# A nanobody interface with toluene monooxygenase

Target, toluene monooxygenase from Nostocales (possibly a single domain of it): MATIPLMAGFRGDFALILAFVENTDTMDVVAQKVAHHVIGKRLPSKKASMKVKHNERVLESHVTVAQANIQPQDYIEVFYDE

Starting binder, a nanobody (VHH): EVQLVESGGGVVQPGGSLRLSCAASGFTFGFYQSSWVRQAPGKGPEWVSSIFDSDGLILYADSVKGRFTISRDNSKNTLYLQMNSLRPEDTALYYCAKEDEDGMILENYSSQGTLVTVSS

Predicted starting complex, target first:
Amino acid sequence: MATIPLMAGFRGDFALILAFVENTDTMDVVAQKVAHHVIGKRLPSKKASMKVKHNERVLESHVTVAQANIQPQDYIEVFYDE
Amino acid sequence: EVQLVESGGGVVQPGGSLRLSCAASGFTFGFYQSSWVRQAPGKGPEWVSSIFDSDGLILYADSVKGRFTISRDNSKNTLYLQMNSLRPEDTALYYCAKEDEDGMILENYSSQGTLVTVSS
């Protein structure tokens, strides 16, 4: 288990966030960690599930940071799947 | 009013050392995570190091491991970065960042930073 720094954005938000995740976190958990700083503050919540995009690929919710080969300081985008 | 003031930068030869300071006012370090970030001319921000309150975890970017040491002095409300064995690629504007309830926003914090130039 290793802590990985990521450059993160939420679609529709203006901010670039430095986020720390565990390499064992699934994309669901990654999305929640990023959304925690954005949803209910700068953007409203929605009733859709969230997705994570990395290197132009939308990752499945159960895929981990390690399985996706996400590297430290990589950019990810979180968005609602609507 | 929250303020972060970086200092300790300068011009140094390769192999040299510098100690950067980040003095905080209007809030207290040690609440969340505190980080050093650098930005070389014409490049995006690069994370350098963080210190976490929750478990005392300290992290470094691979490019600086073994050469840089992050520390914090709560009595002075100051974050430090000891930089040893400096290289030309360490040349950048260095600034500190603090996590708050809105996260650690890199682009929305307008610190002046402290310039480090490593040149022969």

The target site includes a largely hydrophobic strand face (T3, P5, M7, I17, L18, F20 and E22), the helix residues H36 and H37, and loop residues such as A15, L16, K41, R42 and Q73. Numbering runs sequentially along each chain and follows no antibody scheme. Every structure and effect on binding described here comes from computation, not experiment.

Each step makes one or more substitutions in the template, the best design so far, and is compared with it.

## The binder's long loop and its surroundings

Step 1. True or false: M104W would cost the binder some of its binding to the target.

Prediction: True, binding is lost, and the template keeps M104. The methionine lies against target L18 and pairs with it through a main-chain hydrogen bond. Tryptophan keeps the side-chain contact but loses the bond, and binder L106 loses its own bond to target L16 and its contacts with M7 and L18. The bulky ring seems to pry the loop from the strand, which a new salt bridge from binder D102 to target K41 does not offset.

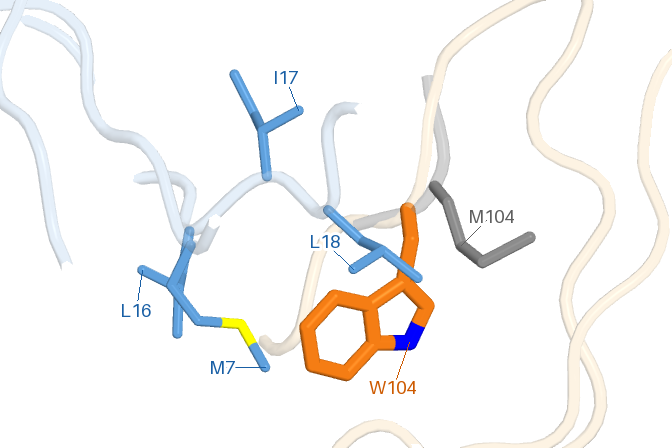
M104W, with the old side chain in gray, the new one in orange, and target M7, L16, I17 and L18 in blue. The close-ups each come from a single predicted structure, whose polar contacts are dashed; some don't hold up in repeat predictions, and the text doesn't count them.

Step 2. How would binding shift if the binder took on L59M/D102W?

Prediction: It would probably not shift, so neither substitution is kept. Position 59 stays on target T3 and trades F20 for P5. W102 reaches target K33 and H36 and bonds with the F20 backbone, where aspartate made little contact. However, binder E101 loses its bond to target K41 and binder I105 leaves target A15, so gains and losses may cancel.

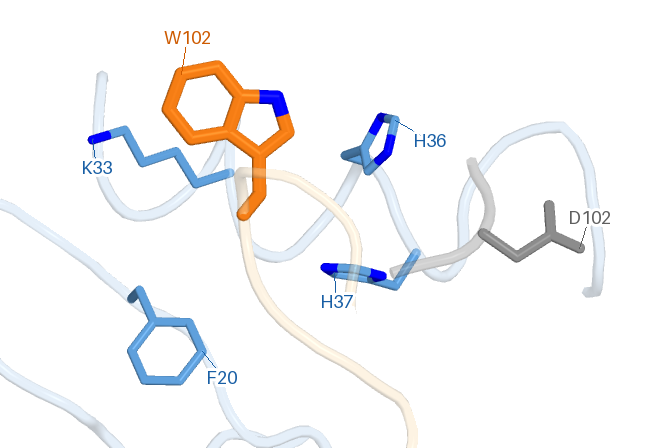
D102W near target F20, K33, H36 and H37, with the old binder laid onto the new pose.

Step 3. Choose one label for G103L: beneficial, detrimental, or neutral.

Prediction: Neutral, and glycine stays. Its backbone hydrogen bond to target H37 disappears, and leucine only grazes target I17 and L18. Binder E101 and L106 lose contacts with target K41 and M7 respectively, while binder P45 gains one with target L16. The contacts do not show why the losses are tolerated.

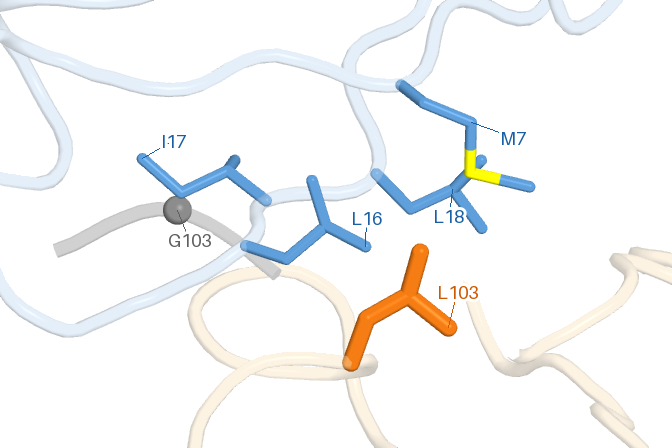
G103L near target M7, L16, I17 and L18, with the old binder laid onto the new pose.

Step 4. True or false: I105W would cost the binder some binding.

Prediction: True, binding weakens, and I105 stays. Isoleucine rests against target A15, whereas tryptophan loses that contact and merely brushes L16. A compact aliphatic side chain apparently fits this target loop better than a broad ring.

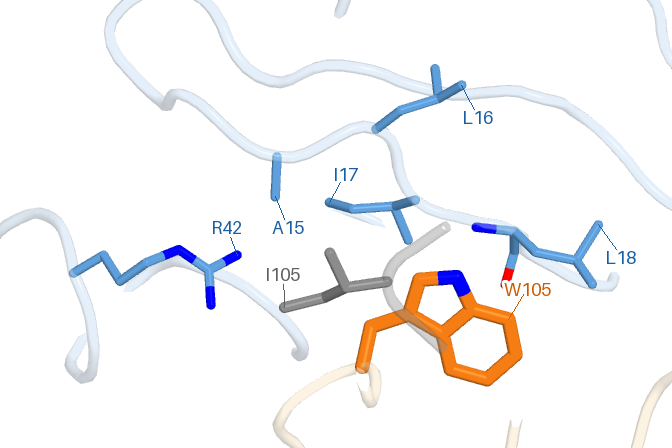
I105W with target A15, L16, I17, L18 and R42.

## Around target F20 and L16

Step 5. How would binding shift with Q33I?

Prediction: It would probably strengthen, and this variant becomes the template. Both side chains touch target F20, and binder W47 actually loses its contact with that ring. The gain may reflect the nature of the contact, since a hydrocarbon suits a phenyl ring better than a polar amide does.

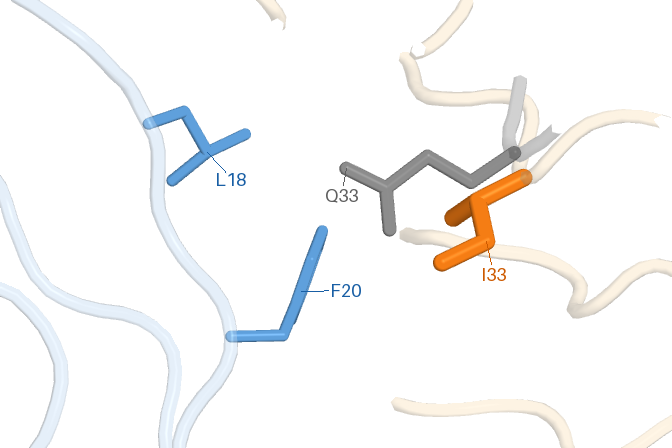
Q33I with target L18 and F20.

Step 6. Is F52R beneficial, detrimental, or neutral?

Prediction: Strongly detrimental, so the template keeps F52. Here the phenylalanine lies against target F20, while arginine only skims T3 and E22. Binder W47 also loses its backbone hydrogen bond to target Q73. These losses seem to outweigh new contacts from binder L57 and D102 to target T3 and F20 respectively.

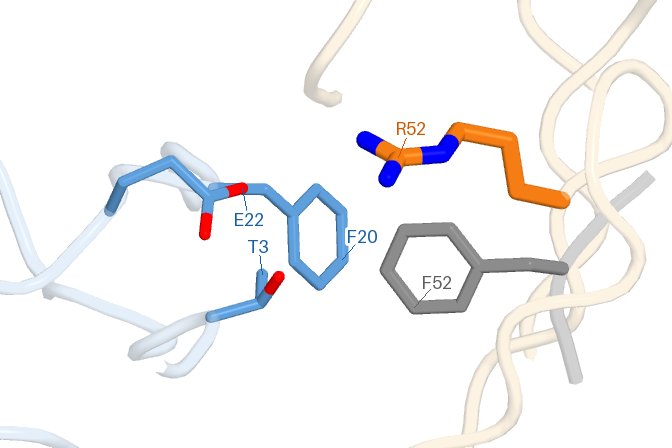
F52R with target T3, F20 and E22.

Step 7. True or false: E107I would cost the binder some binding.

Prediction: True, binding is lost, and E107 stays. The glutamate hardly meets the target in this template, whereas isoleucine contacts target M7, L16 and L18 and bonds with the L16 backbone. But the main-chain bond to target L18 passes from binder M104 to I105, and binder G103 lets go of target H37. The loop appears to slip by one residue into a poorer alignment.

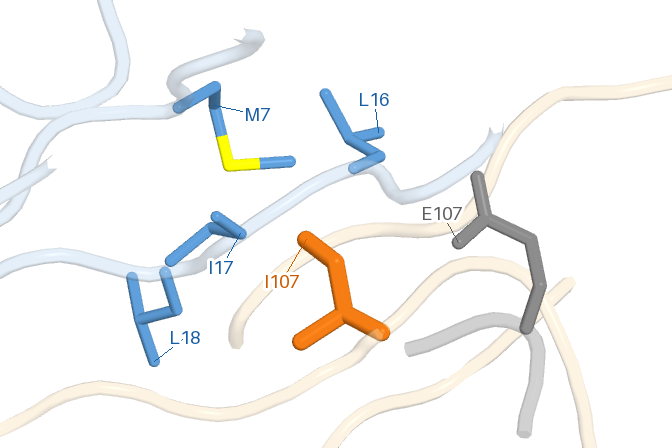
E107I near target M7, L16, I17 and L18, with the old binder laid onto the new pose.

Step 8. How would binding shift if the binder took on I33W/D102E?

Prediction: It would probably strengthen, and both substitutions enter the template. W33 spans target T3 as well as F20, and E102 makes a backbone hydrogen bond to target R42, which aspartate scarcely reached. Around target F20, binder M104 comes into contact and binder F52 drops out. Broader cover of the ring and a better-anchored loop may both help, but this step cannot separate them.

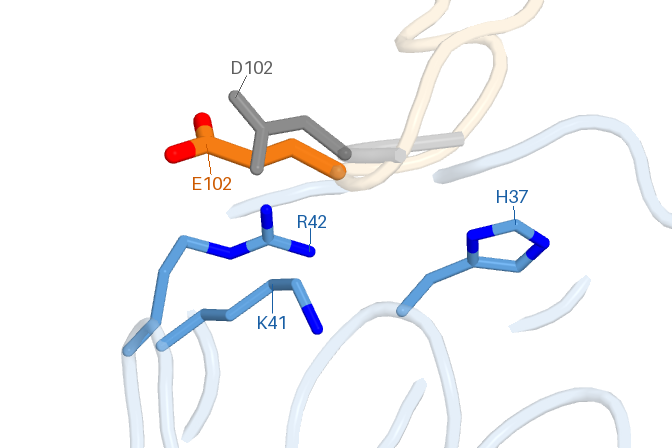
D102E with target H37, K41 and R42.

Step 9. Choose one label for W33M: beneficial, detrimental, or neutral.

Prediction: Detrimental, and W33 stays. Methionine keeps target F20 but loses T3. Binder W47 and F52 return to F20 as binder S50 and M104 leave it. This single substitution suggests that the wide indole organizes the patch better than a slender, flexible chain.

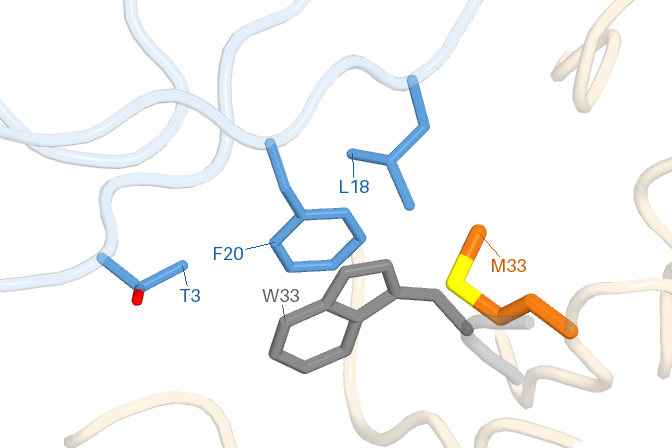
W33M with target T3, L18 and F20.

## From the target's helix to L18 and F20

Step 10. True or false: G103L would cost the present template some binding.

Prediction: True, a great deal is lost, and G103 stays. Leucine touches target L18 in place of glycine's bond to H37, and the binder shifts position. Binder E102 and M104 lose their bonds to target R42 and L18, and binder L59 leaves target T3. The same substitution is neutral in step 3, so the loop may have less room to adjust with W33 and E102 present.

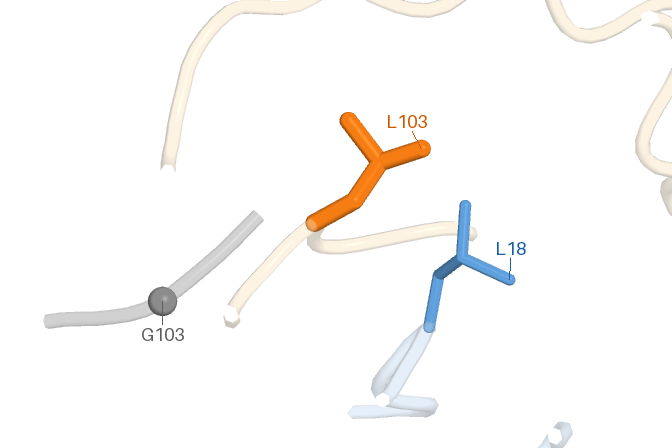
G103L beside target L18, with the old binder laid onto the new pose.

Step 11. How would binding shift with E101L?

Prediction: It would likely weaken sharply, so E101 stays. In this template the glutamate has a backbone hydrogen bond to target H37. Leucine makes only glancing contact with H36 and H37, and binder E102 loses its bond to target R42. An acidic side chain plausibly suits this region of histidines and basic residues better than a greasy one.

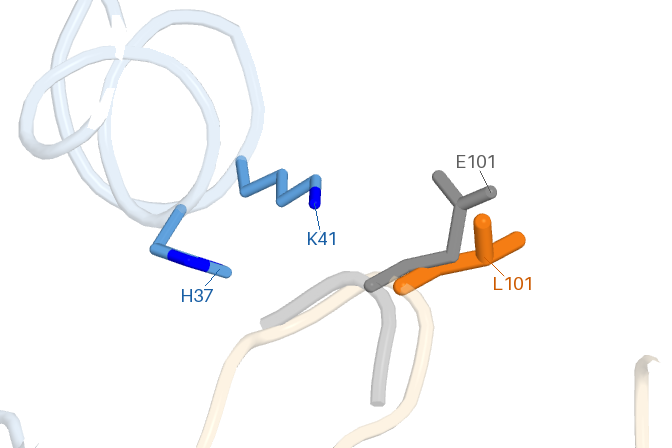
E101L with target H37 and K41.

Step 12. Is W33Q/M104D beneficial, detrimental, or neutral?

Prediction: Strongly detrimental, and neither substitution is kept. In the template, W33 covers target T3 and F20, while M104 covers L18 and F20. The variant cannot be placed reliably on the target, so its contacts are unknown. Polar and charged groups would be costly to bury on this face, though the blame cannot be divided between them.

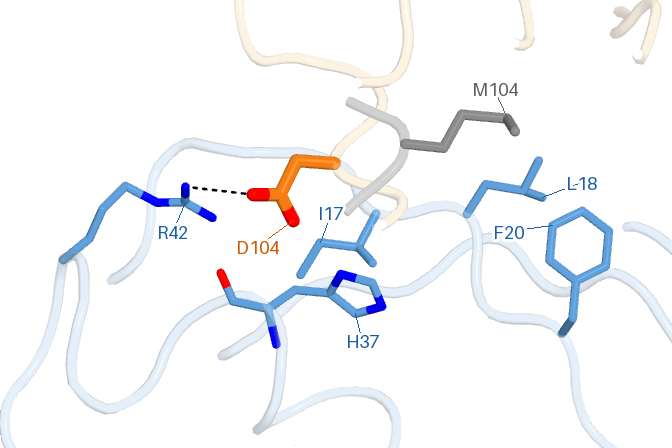
M104D with target I17, L18, F20, H37 and R42.

Step 13. True or false: M104S would cost the binder some binding.

Prediction: True, the loss is large, and M104 stays. No dependable bound arrangement emerges. Serine could in principle make the same main-chain bond to target L18, so the result suggests that methionine's hydrophobic reach across L18 and F20 also matters.

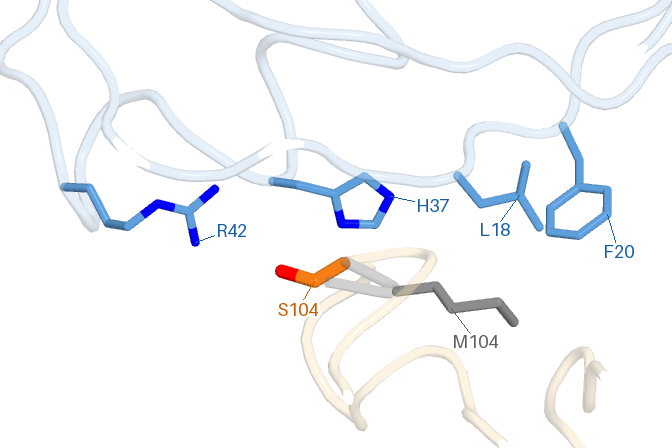
M104S laid onto the earlier design's pose, with target L18, F20, H37 and R42.

Step 14. How would binding shift if the binder took on S50G?

Prediction: It would likely weaken greatly, so S50 stays. The serine sits against target F20, and the variant's placement is too uncertain to interpret. Glycine may leave a gap beside the ring or loosen the binder's own strand.

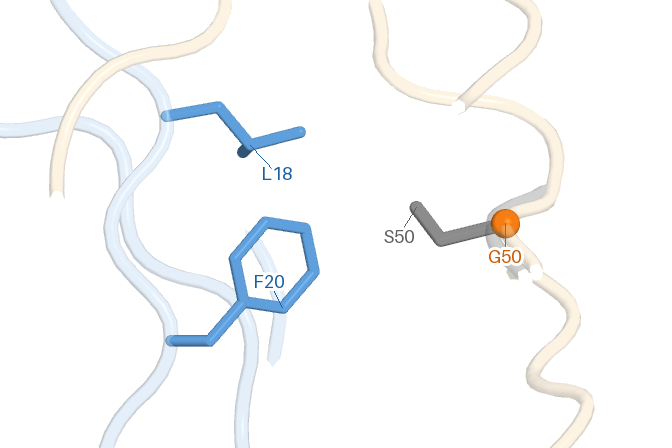
S50G laid onto the earlier design's pose, with target L18 and F20.

Step 15. Choose one label for E101Q/E102D: beneficial, detrimental, or neutral.

Prediction: Detrimental, and both glutamates stay. The backbone hydrogen bonds to target H37 and R42 survive, so the contacts do not explain the decline. Reduced negative charge near target K41 and R42, or shorter reach at binder position 102, could contribute.

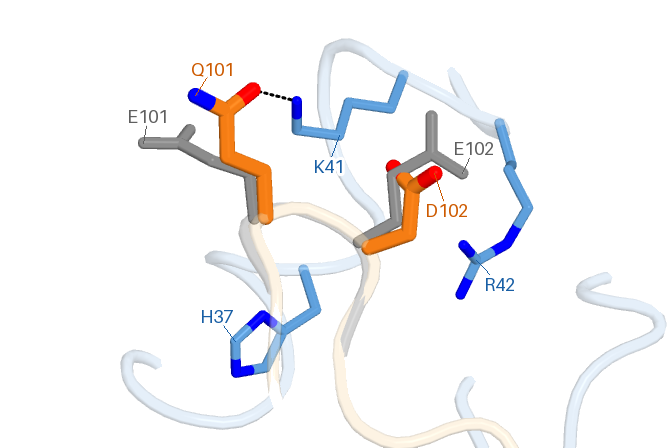
E101Q/E102D with target H37, K41 and R42.

Step 16. True or false: M104W would cost the present template some binding.

Prediction: True, binding falls steeply, and M104 stays. Methionine fits against target L18 and F20, whereas the tryptophan variant has no trustworthy position on the target. Together with steps 1 and 13, this suggests a space that needs filling but cannot take a large, rigid ring.

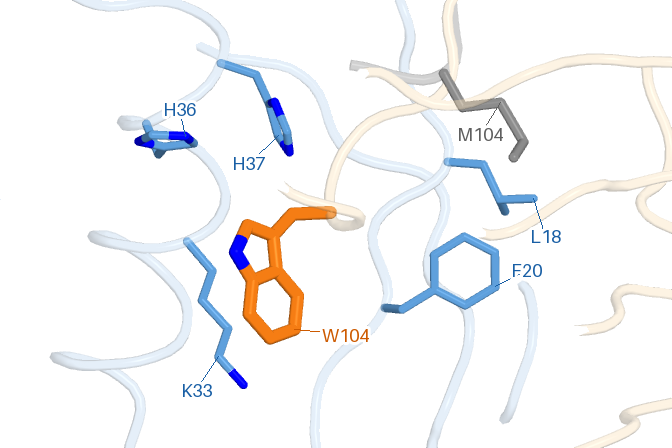
M104W laid onto the earlier design's pose, with target L18, F20, K33, H36 and H37.

## The strand face near target T3 and M7

Step 17. How would binding shift if the present template took on F52R?

Prediction: It would probably strengthen, and R52 joins the template. Unlike in step 6, F52 has no stable target contact to give up, probably because W33 now covers target F20. Arginine lightly touches target T3 and E22, and binder E99 gains contact with target H37. Attraction to the acidic E22 may help, although no salt bridge is seen.

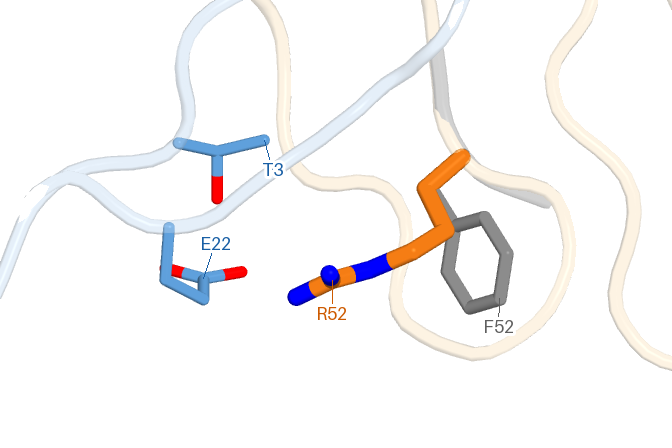
F52R with target T3 and E22.

Step 18. Is L106I beneficial, detrimental, or neutral?

Prediction: Neutral, so the template keeps L106. Isoleucine retains the contacts with target M7 and L16 and the main-chain bond to L16, but gives up I17 and L18. The retained contacts seem sufficient for a side chain of this size.

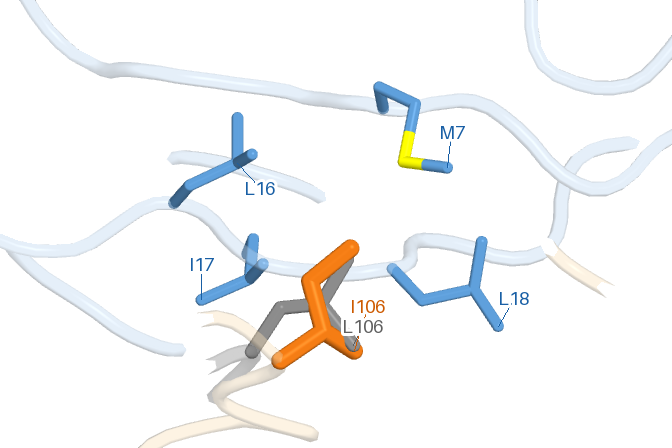
L106I with target M7, L16, I17 and L18.

Step 19. True or false: L59Y would cost the binder some binding.

Prediction: True, much is lost, and L59 stays. Leucine bridges target T3 and F20, while tyrosine trades F20 for P5 and bonds to the T3 backbone. Binder E102 moves from target R42 to F20 and K33, and binder W47 and E101 lose their bonds to target Q73 and H37. The larger ring appears to gain a local bond at the expense of anchors across the interface.

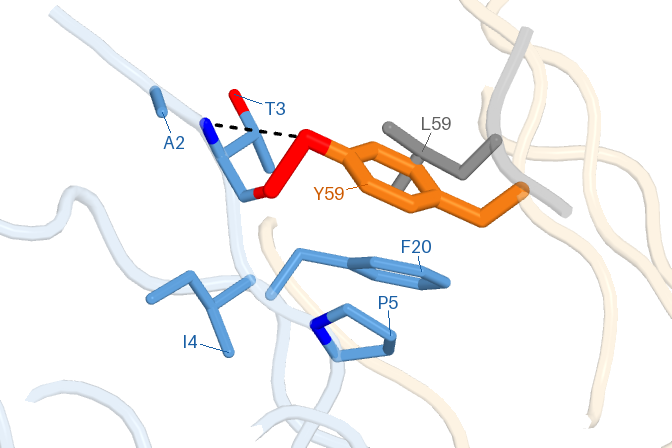
L59Y with target A2, T3, I4, P5 and F20.

## The whole interface

The best design is the template from step 17, which carries Q33W/F52R/D102E relative to the start and is predicted to bind far better.

Its sequence: EVQLVESGGGVVQPGGSLRLSCAASGFTFGFYWSSWVRQAPGKGPEWVSSIRDSDGLILYADSVKGRFTISRDNSKNTLYLQMNSLRPEDTALYYCAKEDEEGMILENYSSQGTLVTVSS

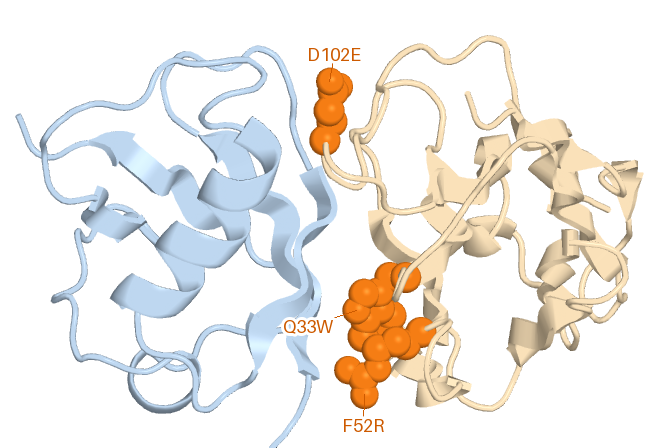
The final complex, with the target in pale blue, the binder in pale orange, and the side chains that differ from the start as orange spheres.

The predictions favor close, mostly hydrophobic cover of the target's strand face. Binder W33 and L59 span target T3 and F20, the small S50 sits against F20, and W47 covers P5 and L18 while bonding to Q73. Arginine is favored at binder position 52 only in the template where phenylalanine no longer contacts F20.

In the binder's long loop, they favor flexible methionine at 104 and leucine or isoleucine at 106, with backbones paired to target L18 and L16, and a compact isoleucine at 105 beside target A15. Toward target H37 and R42, they favor glutamates at 101 and 102 followed by glycine at 103.

They disfavor bulky rings at binder positions 59, 104 and 105, a small polar residue at 104, glycine at 50, and aliphatic replacements for the glutamates at 101 and 107. Added contacts tend not to improve predicted binding when they displace the backbone hydrogen bonds already holding the binder in place.